The face of the target considered here is difficult because its chemistry is so mixed. Arginines crowd its strands (R6, R16, R29, R36, R42, R48), yet the acids D50 and D59 lie among them. Between the charges are patches that offer grease or aromatic surface: L20, I22, F30, Y52 and Y61. At one edge, a loop running through N64, G65, G66 and L67 presents exposed backbone and little side chain. A binder has to match charge, grease and backbone polarity, each in the right place.

The target is a DUF7718 domain-containing protein from a Euryarchaeota archaeon, and the binder is a nanobody, which makes contact mostly through its three CDR loops. Structures and binding effects alike were computed with a structure prediction model; nothing here was measured. Residues are numbered sequentially along each chain, not by an antibody scheme.

Target sequence: MEEAERQTVWLRKTERVDSLRIIRDGRVRFYSYTYRVKDRGRWKPVVRWDNYDSQPHVDKYDENGGLIEQRPAMAKELKEVVHLATIFRRNLMAMDLAEL

Starting nanobody, the first baseline: QVQLQESGGGLVMTGGSLRLSCAVSGRYRRLDNMAWFRQAPGKEREFVSGMIWFDGSTYSADSVKDRFTISRDKTKNTVYLQMNSLKPEDTAVYYCAAVHVFDFDTRGREDGFSYWGQGTQVTVSS

Here is the predicted structure of the unmutated complex.
Amino acid sequence: MEEAERQTVWLRKTERVDSLRIIRDGRVRFYSYTYRVKDRGRWKPVVRWDNYDSQPHVDKYDENGGLIEQRPAMAKELKEVVHLATIFRRNLMAMDLAEL
Amino acid sequence: QVQLQESGGGLVMTGGSLRLSCAVSGRYRRLDNMAWFRQAPGKEREFVSGMIWFDGSTYSADSVKDRFTISRDKTKNTVYLQMNSLKPEDTAVYYCAAVHVFDFDTRGREDGFSYWGQGTQVTVSS
Repeated sequence: MEEAERQTVWLRKTERVDSLRIIRDGRVRFYSYTYRVKDRGRWKPVVRWDNYDSQPHVDKYDENGGLIEQRPAMAKELKEVVHLATIFRRNLMAMDLAEL
Repeated sequence: QVQLQESGGGLVMTGGSLRLSCAVSGRYRRLDNMAWFRQAPGKEREFVSGMIWFDGSTYSADSVKDRFTISRDKTKNTVYLQMNSLKPEDTAVYYCAAVHVFDFDTRGREDGFSYWGQGTQVTVSS
């Protein structure tokens, strides 16, 4: 049986990490962790870590939600993503994908 | 870039049926949400029906929920809109829309989508 689990981790009024997981047999099979910032009244994705339909990867998005860049990355847990977002905030956009 | 191509539009009599298709191509990762919108002459573009790709759940405008069904073919990256019991007021250009990262707050709004097809005309005659 697969169950979907959704969670929001608030970093600040204007920054959050949205978590979506599919859990099967007590294990996370698929995950999507999105760092979002609030800009002019709307929440916009900046960086997403996920493993849907492929190996773990990290993606960067422009202000219109378009995909700028995506690359394979190490698998991540939500705590790691929250840590990165807490420390680097908007600078995540400029970071080398190897550090993410 | 993601490209969306609608097909299946045409002329149909009141009470008839049509199935629209939206084929997804281009270089991309998974699209979280795909939807159909429509624009009748002289009106604003309005939401019709959408699907959250992750779990296959669907959501539709009240005016069509009992007549239109959105579905997908996972193997072809294609989304369908089955339109039954068509009425003259369903006459419009139908657009396929998609977005990489889903947000529940904008799931049925134009500003929640990044990619749009060119549209396909559906005309329902009396």

## Variant 1: R30K

This replacement exchanged one positively charged side chain for another in CDR1. The variant was predicted to bind more tightly than the starting design, and it became the baseline. The binder's R30 had packed against the target's Y52 and formed a salt bridge with D53. K30 kept the Y52 contact but paired with D50 and D59 instead, and added a hydrogen bond to H57. It also sat near the target's R48, a like charge. Reaching two acids rather than one probably outweighed that repulsion.

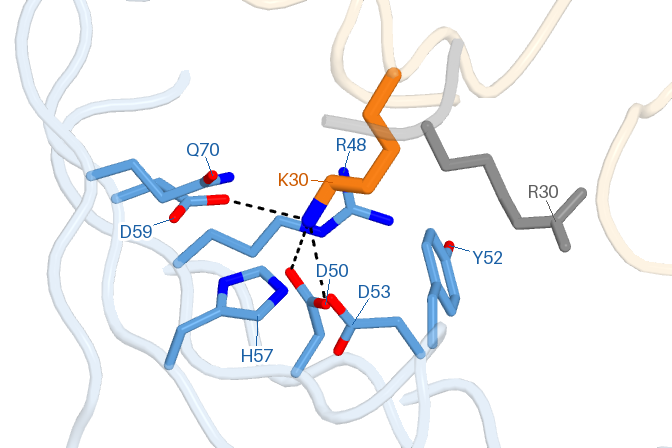
Close-up of R30K, with the old side chain in gray, the new one in orange and target residues including R48, D50, Y52, D53 and D59 in blue. Only one of the repeated predictions is pictured each time, with dashes for its possible hydrogen bonds; some don't hold up in repeat predictions, and the text doesn't count them.

## Variant 2: Y28D, D111G and Y115I

Three replacements were made together, one in CDR1 and two in CDR3. The variant was predicted to bind far more weakly, so the baseline stood. In the baseline, the binder's Y28 packed on the target's L67, D111 formed a salt bridge with R42, and Y115 lightly touched the loop from G65 to L67. The model did not settle on a trustworthy pose for the variant, so its new contacts can't be read. Removing an acid that faced an arginine may have contributed, but the three effects cannot be separated.

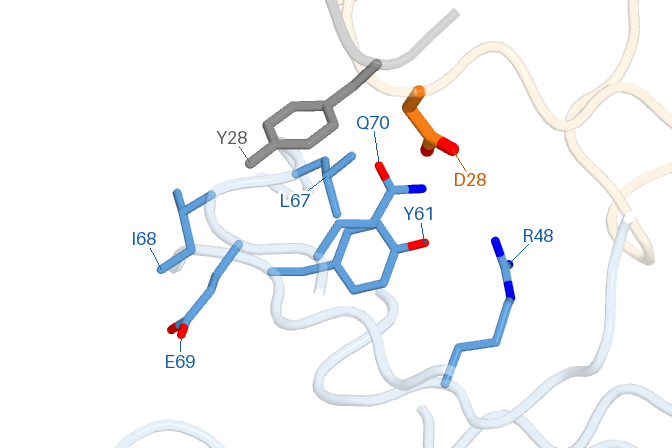
Close-up of Y28D, with target residues including L67, I68 and Q70.

## Variant 3: S114N

Here a small hydroxyl side chain in CDR3 gave way to a larger amide. The variant scored far above the baseline and replaced it. Both S114 and N114 made a hydrogen bond to the backbone of the target's N64, so that bond alone does not explain the gain. Elsewhere, the binder's Y28 now packed on I68, K30 packed on L67, and the backbone of L31 bonded to Y52, while F54 lost its packing on Y52. These shifts fit a better-settled interface, but the contacts don't show how position 114 caused them.

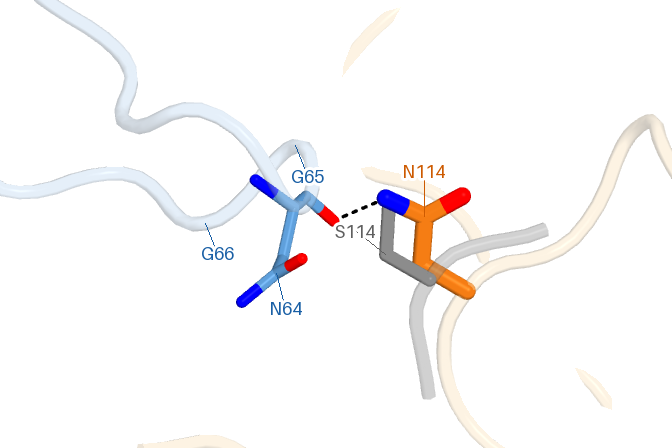
Close-up of S114N beside the target's N64, G65 and G66.

## Variant 4: D105N

This CDR3 replacement kept the size of the side chain but removed its negative charge. The variant was expected to be a weaker binder, and the baseline was kept. D105 had only lightly touched two target arginines, R6 and R16; N105 grazed R16 alone. The likely cost was the loss of a negative charge near those arginines. K30 also moved, trading its packing on Y52 and L67 for contacts with H57.

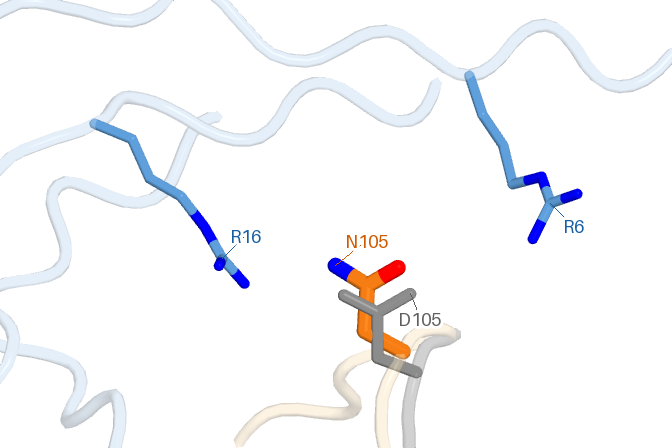
Close-up of D105N with the target's R6 and R16.

## Variant 5: D105M

The same position was tested with a longer, greasy side chain. This variant, too, scored below the baseline, which was unchanged. M105 brushed against the target's R16 and no longer reached R6. Extra size and grease did not make up for the missing charge, which fits the idea that an acid suits this arginine-rich spot. Among the knock-on changes, K30 lost its packing on L67, and the backbone of L31 lost its bond to Y52.

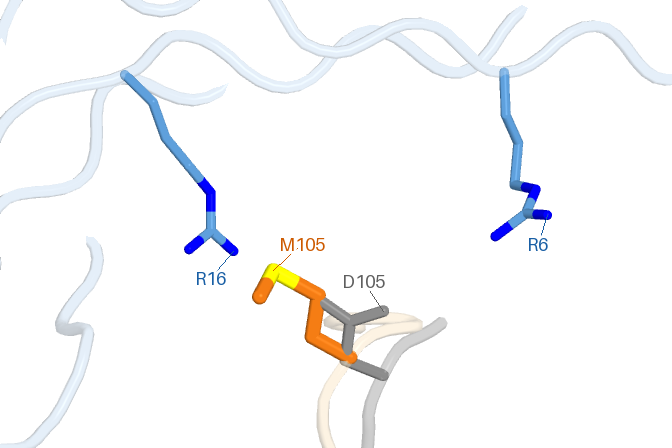
Close-up of D105M with the target's R6 and R16.

## Variant 6: Y28G, K30F and W53M

Two replacements in CDR1 were combined with one in CDR2. The variant was predicted to bind much more weakly and was not carried forward. The binder's Y28 had packed on L67, I68 and Q70, whereas G28 barely met L67. F30 still packed on the target's Y52 but could not form the salt bridges K30 had made with D50 and D59. W53 had bonded to and packed on Y52; M53 had no steady contact. Lost aromatic surface and lost charge are both plausible causes, and this variant cannot weigh one against the other.

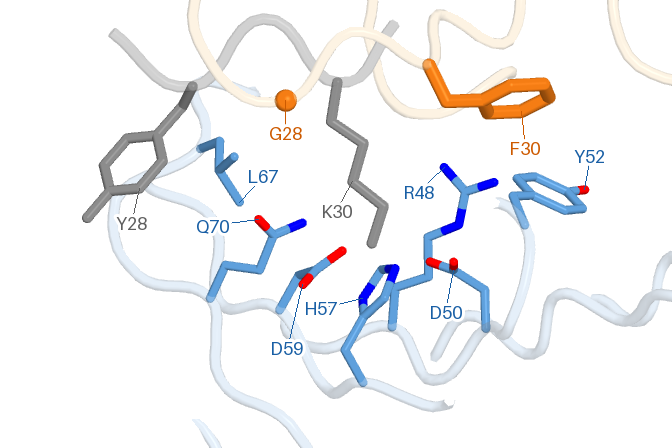
Close-up of Y28G and K30F, with target residues including D50, Y52, D59 and L67.

## Variant 7: Y28F, R29I and F102V

This set made two replacements in CDR1 and one in CDR3. It was predicted to bind more tightly than the baseline and took its place. F28 packed on the target's L67, I68 and Q70 just as Y28 had. Position 29 had no steady target contact before or after, and V102 kept the backbone hydrogen bond to R36. The one listed loss was a hydrogen bond from W53 to Y52. The contacts therefore do not explain the improvement, and none of the three replacements can be singled out for it.

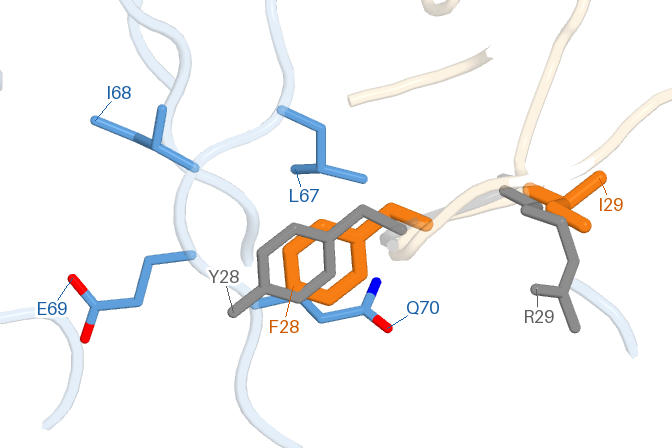
Close-up of Y28F and R29I near the target's L67, I68, E69 and Q70.

## Variant 8: F104G

An aromatic side chain in CDR3 was cut back to glycine. The variant scored far below the baseline, which remained in place. F104 had packed on the target's R6, and glycine has no side chain to do that. No reliable pose emerged, so the new contacts are unknown, but losing the aromatic surface beside R6 is a reasonable explanation.

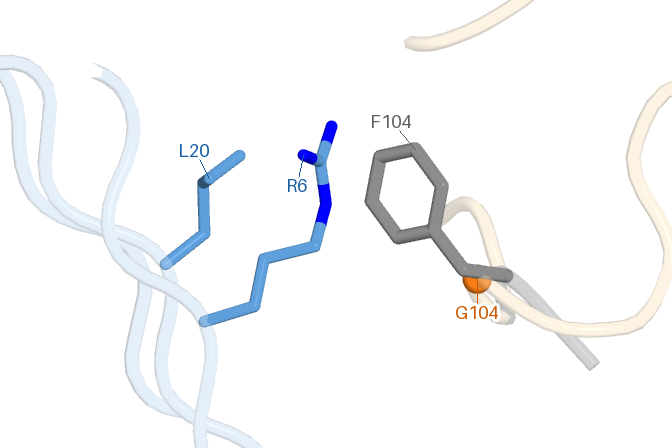
Close-up of F104G with the target's R6 and L20.

## Variant 9: V101T

This CDR3 replacement kept roughly the same size but swapped a greasy side chain for a partly polar one. The variant was predicted to bind more weakly, so the baseline held. V101 had packed on the target's T34, P45, R48 and Y61. T101 kept the last three and gained hydrogen bonds to T34 and R36, yet those did not lift the prediction. Polarity probably suits this partly greasy pocket less well. Both Q1 and H100 of the binder also lost hydrogen bonds to the backbone of L67.

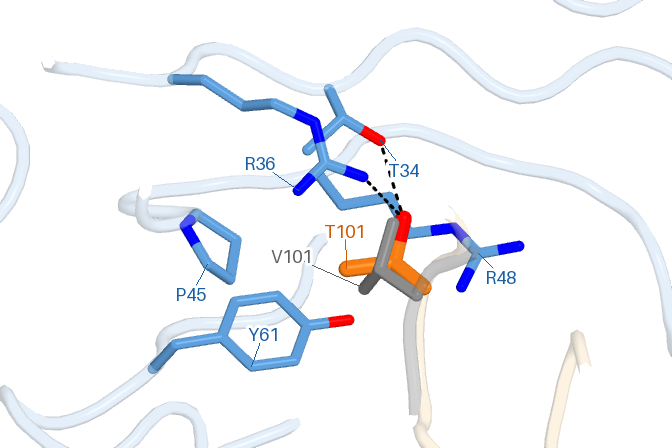
Close-up of V101T with the target's T34, R36, P45, R48 and Y61.

## Variant 10: N114E

In CDR3, the amide at position 114 was replaced by a longer, negatively charged side chain. The result was a weaker predicted binder, and N114 was retained. N114 had bonded to the backbone of the target's N64; E114 packed on G65 instead. The lost hydrogen bond is the simplest explanation.

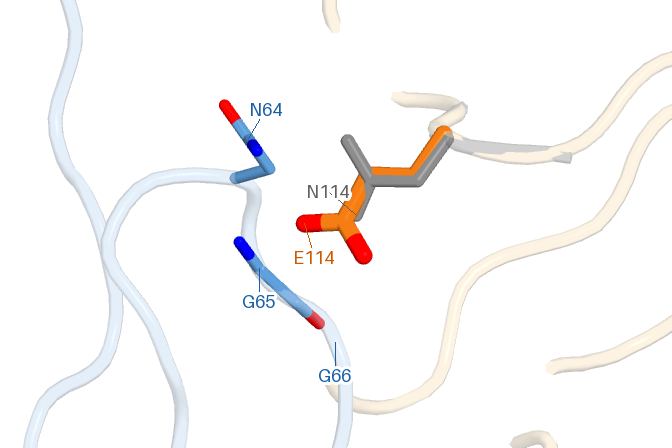
Close-up of N114E with the target's N64, G65 and G66.

## Variant 11: D32P

Proline took the place of an acid in CDR1. The variant was predicted to bind far more weakly, and the baseline did not change. D32 had formed a salt bridge with the target's R48 and a hydrogen bond to Y52, and P32 had no steady target contact. The binder's F28 also lost its packing on L67, I68 and Q70, while K30 came close to the like-charged R48. A new salt bridge between D105 and R16 was not enough to compensate. Losing the acid opposite R48 probably mattered most.

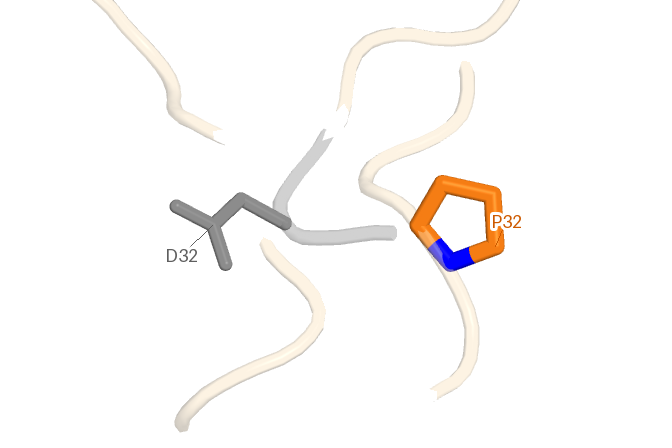
Close-up of D32P, with the old binder laid onto the new pose and no target residue near enough to be drawn.

## Variant 12: N114T

Position 114 was tried again, this time with a small, branched hydroxyl side chain. The variant scored below the baseline, and N114 stayed. T114 only grazed the target's N64 and G65, without the hydrogen bond to the backbone of N64. As with glutamate, the missing bond is the likely cost. The binder's F54 also stopped packing on the target's F30.

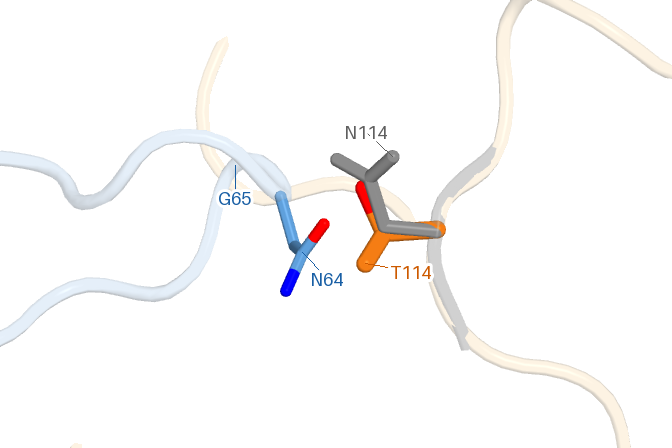
Close-up of N114T with the target's N64 and G65.

## Variant 13: D55K, D103Y and F104T

This variant combined one replacement in CDR2 with two in CDR3. It was expected to be a much weaker binder, and none of the three was kept. D55 had lain lightly against the target's E2, I22 and R29. D103 had formed a salt bridge with R16 and packed on R36, and F104 had packed on R6. With no dependable pose, the new contacts are unreadable. Two acids and an aromatic ring were lost near arginines, a plausible cause in sum, though the shares are unknown.

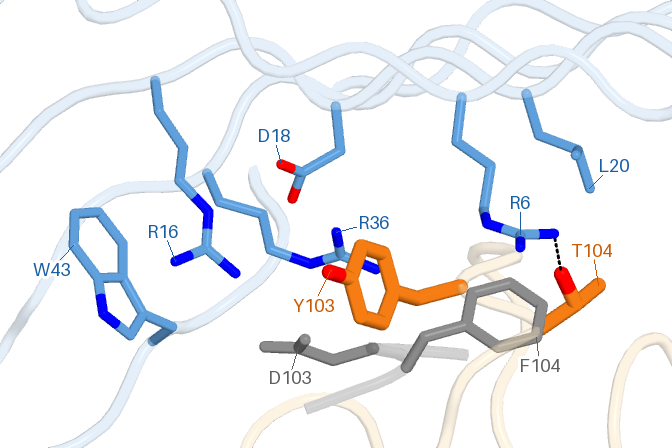
Close-up of D103Y and F104T, with target residues including R6, R16 and R36.

## Variant 14: F28G, D55G and D111H

Each CDR received one replacement here. The variant scored far below the baseline and was set aside. F28 had packed on the target's L67, I68 and Q70, D55 had made only light contact, and D111 had packed on R42 while its backbone bonded to the same residue. The model again gave no pose worth interpreting. The loss of aromatic surface at position 28 may have hurt, but the other two changes could have contributed.

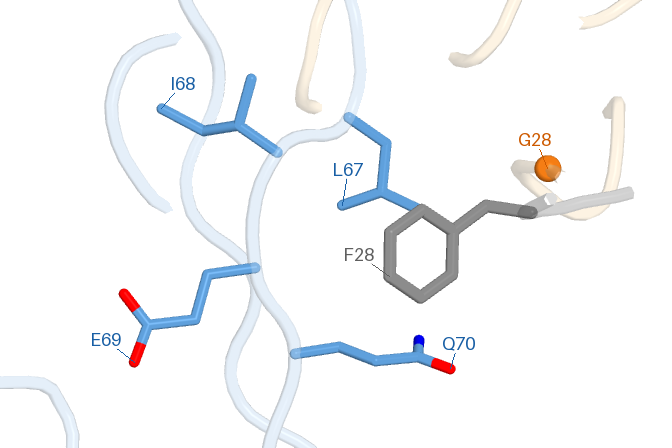
Close-up of F28G, with the variant laid onto the earlier design's pose, near the target's L67, I68, E69 and Q70.

## Variant 15: V102I

One greasy CDR3 side chain was exchanged for a slightly larger one. The variant scored level with the baseline, which was left as it was. The contact at this position is a hydrogen bond from the binder's backbone to the target's R36, and it was present with either residue. That probably explains why the side chain made so little difference.

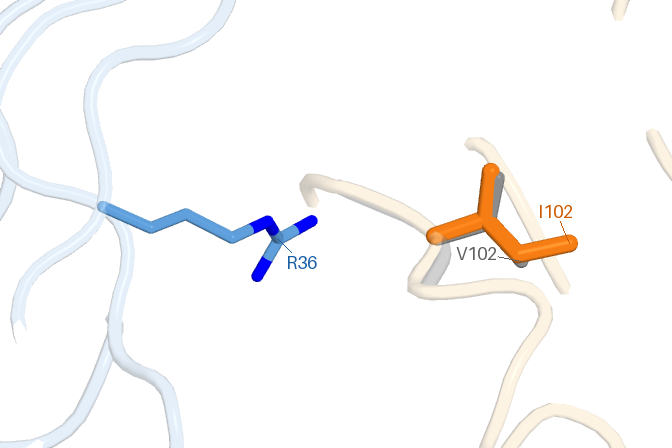
Close-up of V102I with the target's R36.

## Variant 16: W53D, H100F and F104Y

One CDR2 replacement was joined by two in CDR3. The variant was predicted to bind more weakly and was not adopted. D53 packed on the target's Y52, and Y104 packed on L20 as well as R6. F100 kept its packing on Y61, G66 and L67 and its backbone bond to R48, but lost the side-chain bond to the backbone of L67. Farther away, K30 lost its salt bridge with D59. Those lost polar contacts may account for the drop, though no single replacement can be blamed.

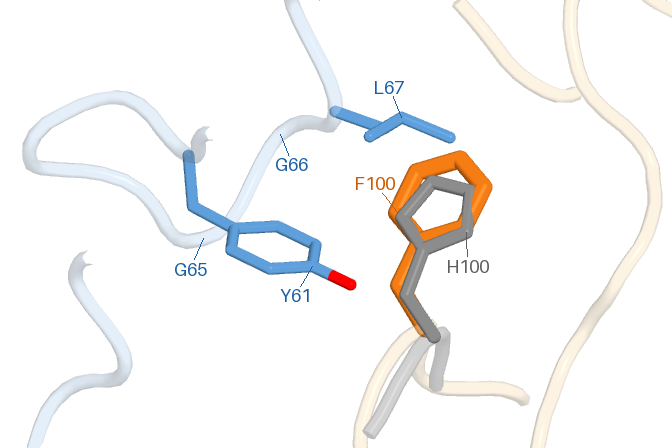
Close-up of H100F with the target's Y61, G65, G66 and L67.

## Variant 17: V101G

The greasy side chain at position 101 in CDR3 was removed altogether. The variant was predicted to bind far more weakly, and V101 was kept. V101 had packed on the target's T34, P45, R48 and Y61, and glycine offers no side chain to fill that space. The pose was too uncertain to read, but lost greasy contact is the likely reason.

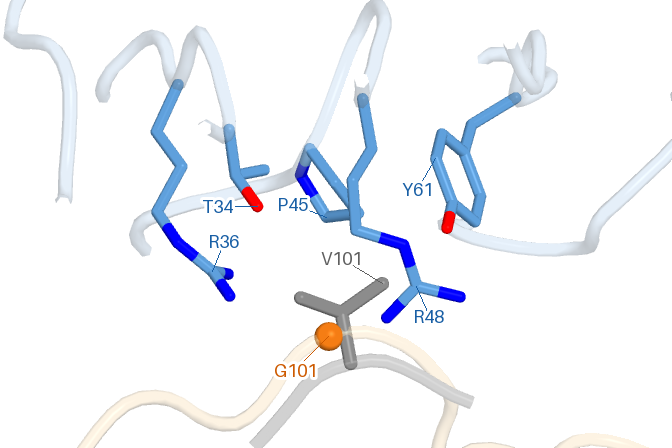
Close-up of V101G with the target's T34, R36, P45, R48 and Y61.

## What this target wants from a binder

The best design overall was the baseline set by variant 7. It carries R30K, S114N, Y28F, R29I and F102V, and was predicted to bind far more tightly than the starting nanobody.

Final design: QVQLQESGGGLVMTGGSLRLSCAVSGRFIKLDNMAWFRQAPGKEREFVSGMIWFDGSTYSADSVKDRFTISRDKTKNTVYLQMNSLKPEDTAVYYCAAVHVVDFDTRGREDGFNYWGQGTQVTVSS

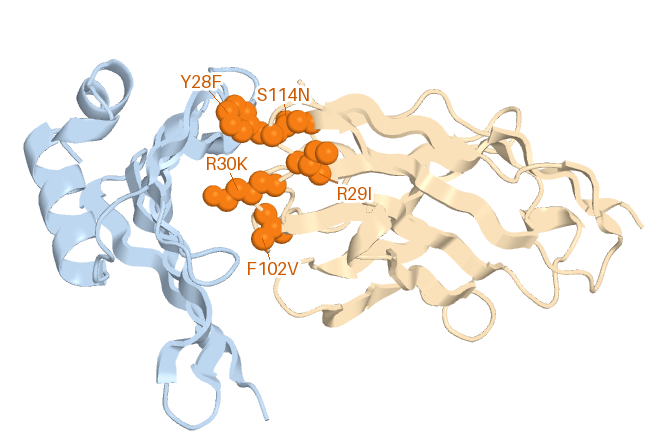
The whole final complex, with the target in pale blue, the binder in pale orange and the side chains that differ from the start shown as orange spheres.

The predictions favor a binder that sorts its charges carefully. Acids belong opposite the target's arginines: D32 facing R48 has the clearest support, and D105 near R6 and R16 outscored both neutral replacements. D103 and D111 appear to play similar roles beside R16, R36 and R42, but they were changed only in groups. At position 30, lysine did better than arginine, apparently by reaching the acidic pair D50 and D59.

Greasy and aromatic side chains have their own places. Position 101 favors compact grease: valine outscored threonine and, by far more, glycine. Position 104 wants an aromatic ring against R6; glycine was much worse, while tyrosine was tested only alongside other changes. An aromatic at position 28 suits L67, I68 and Q70, though every test there was also part of a group.

At position 114, asparagine outscored serine, glutamate and threonine. A hydrogen bond to the backbone of N64 seems useful but not sufficient, since serine made it too. Position 102 is more forgiving, as valine and isoleucine scored alike.

What to avoid, on these predictions, is glycine where a side chain fills space, the loss of acids that face arginines, and proline at position 32.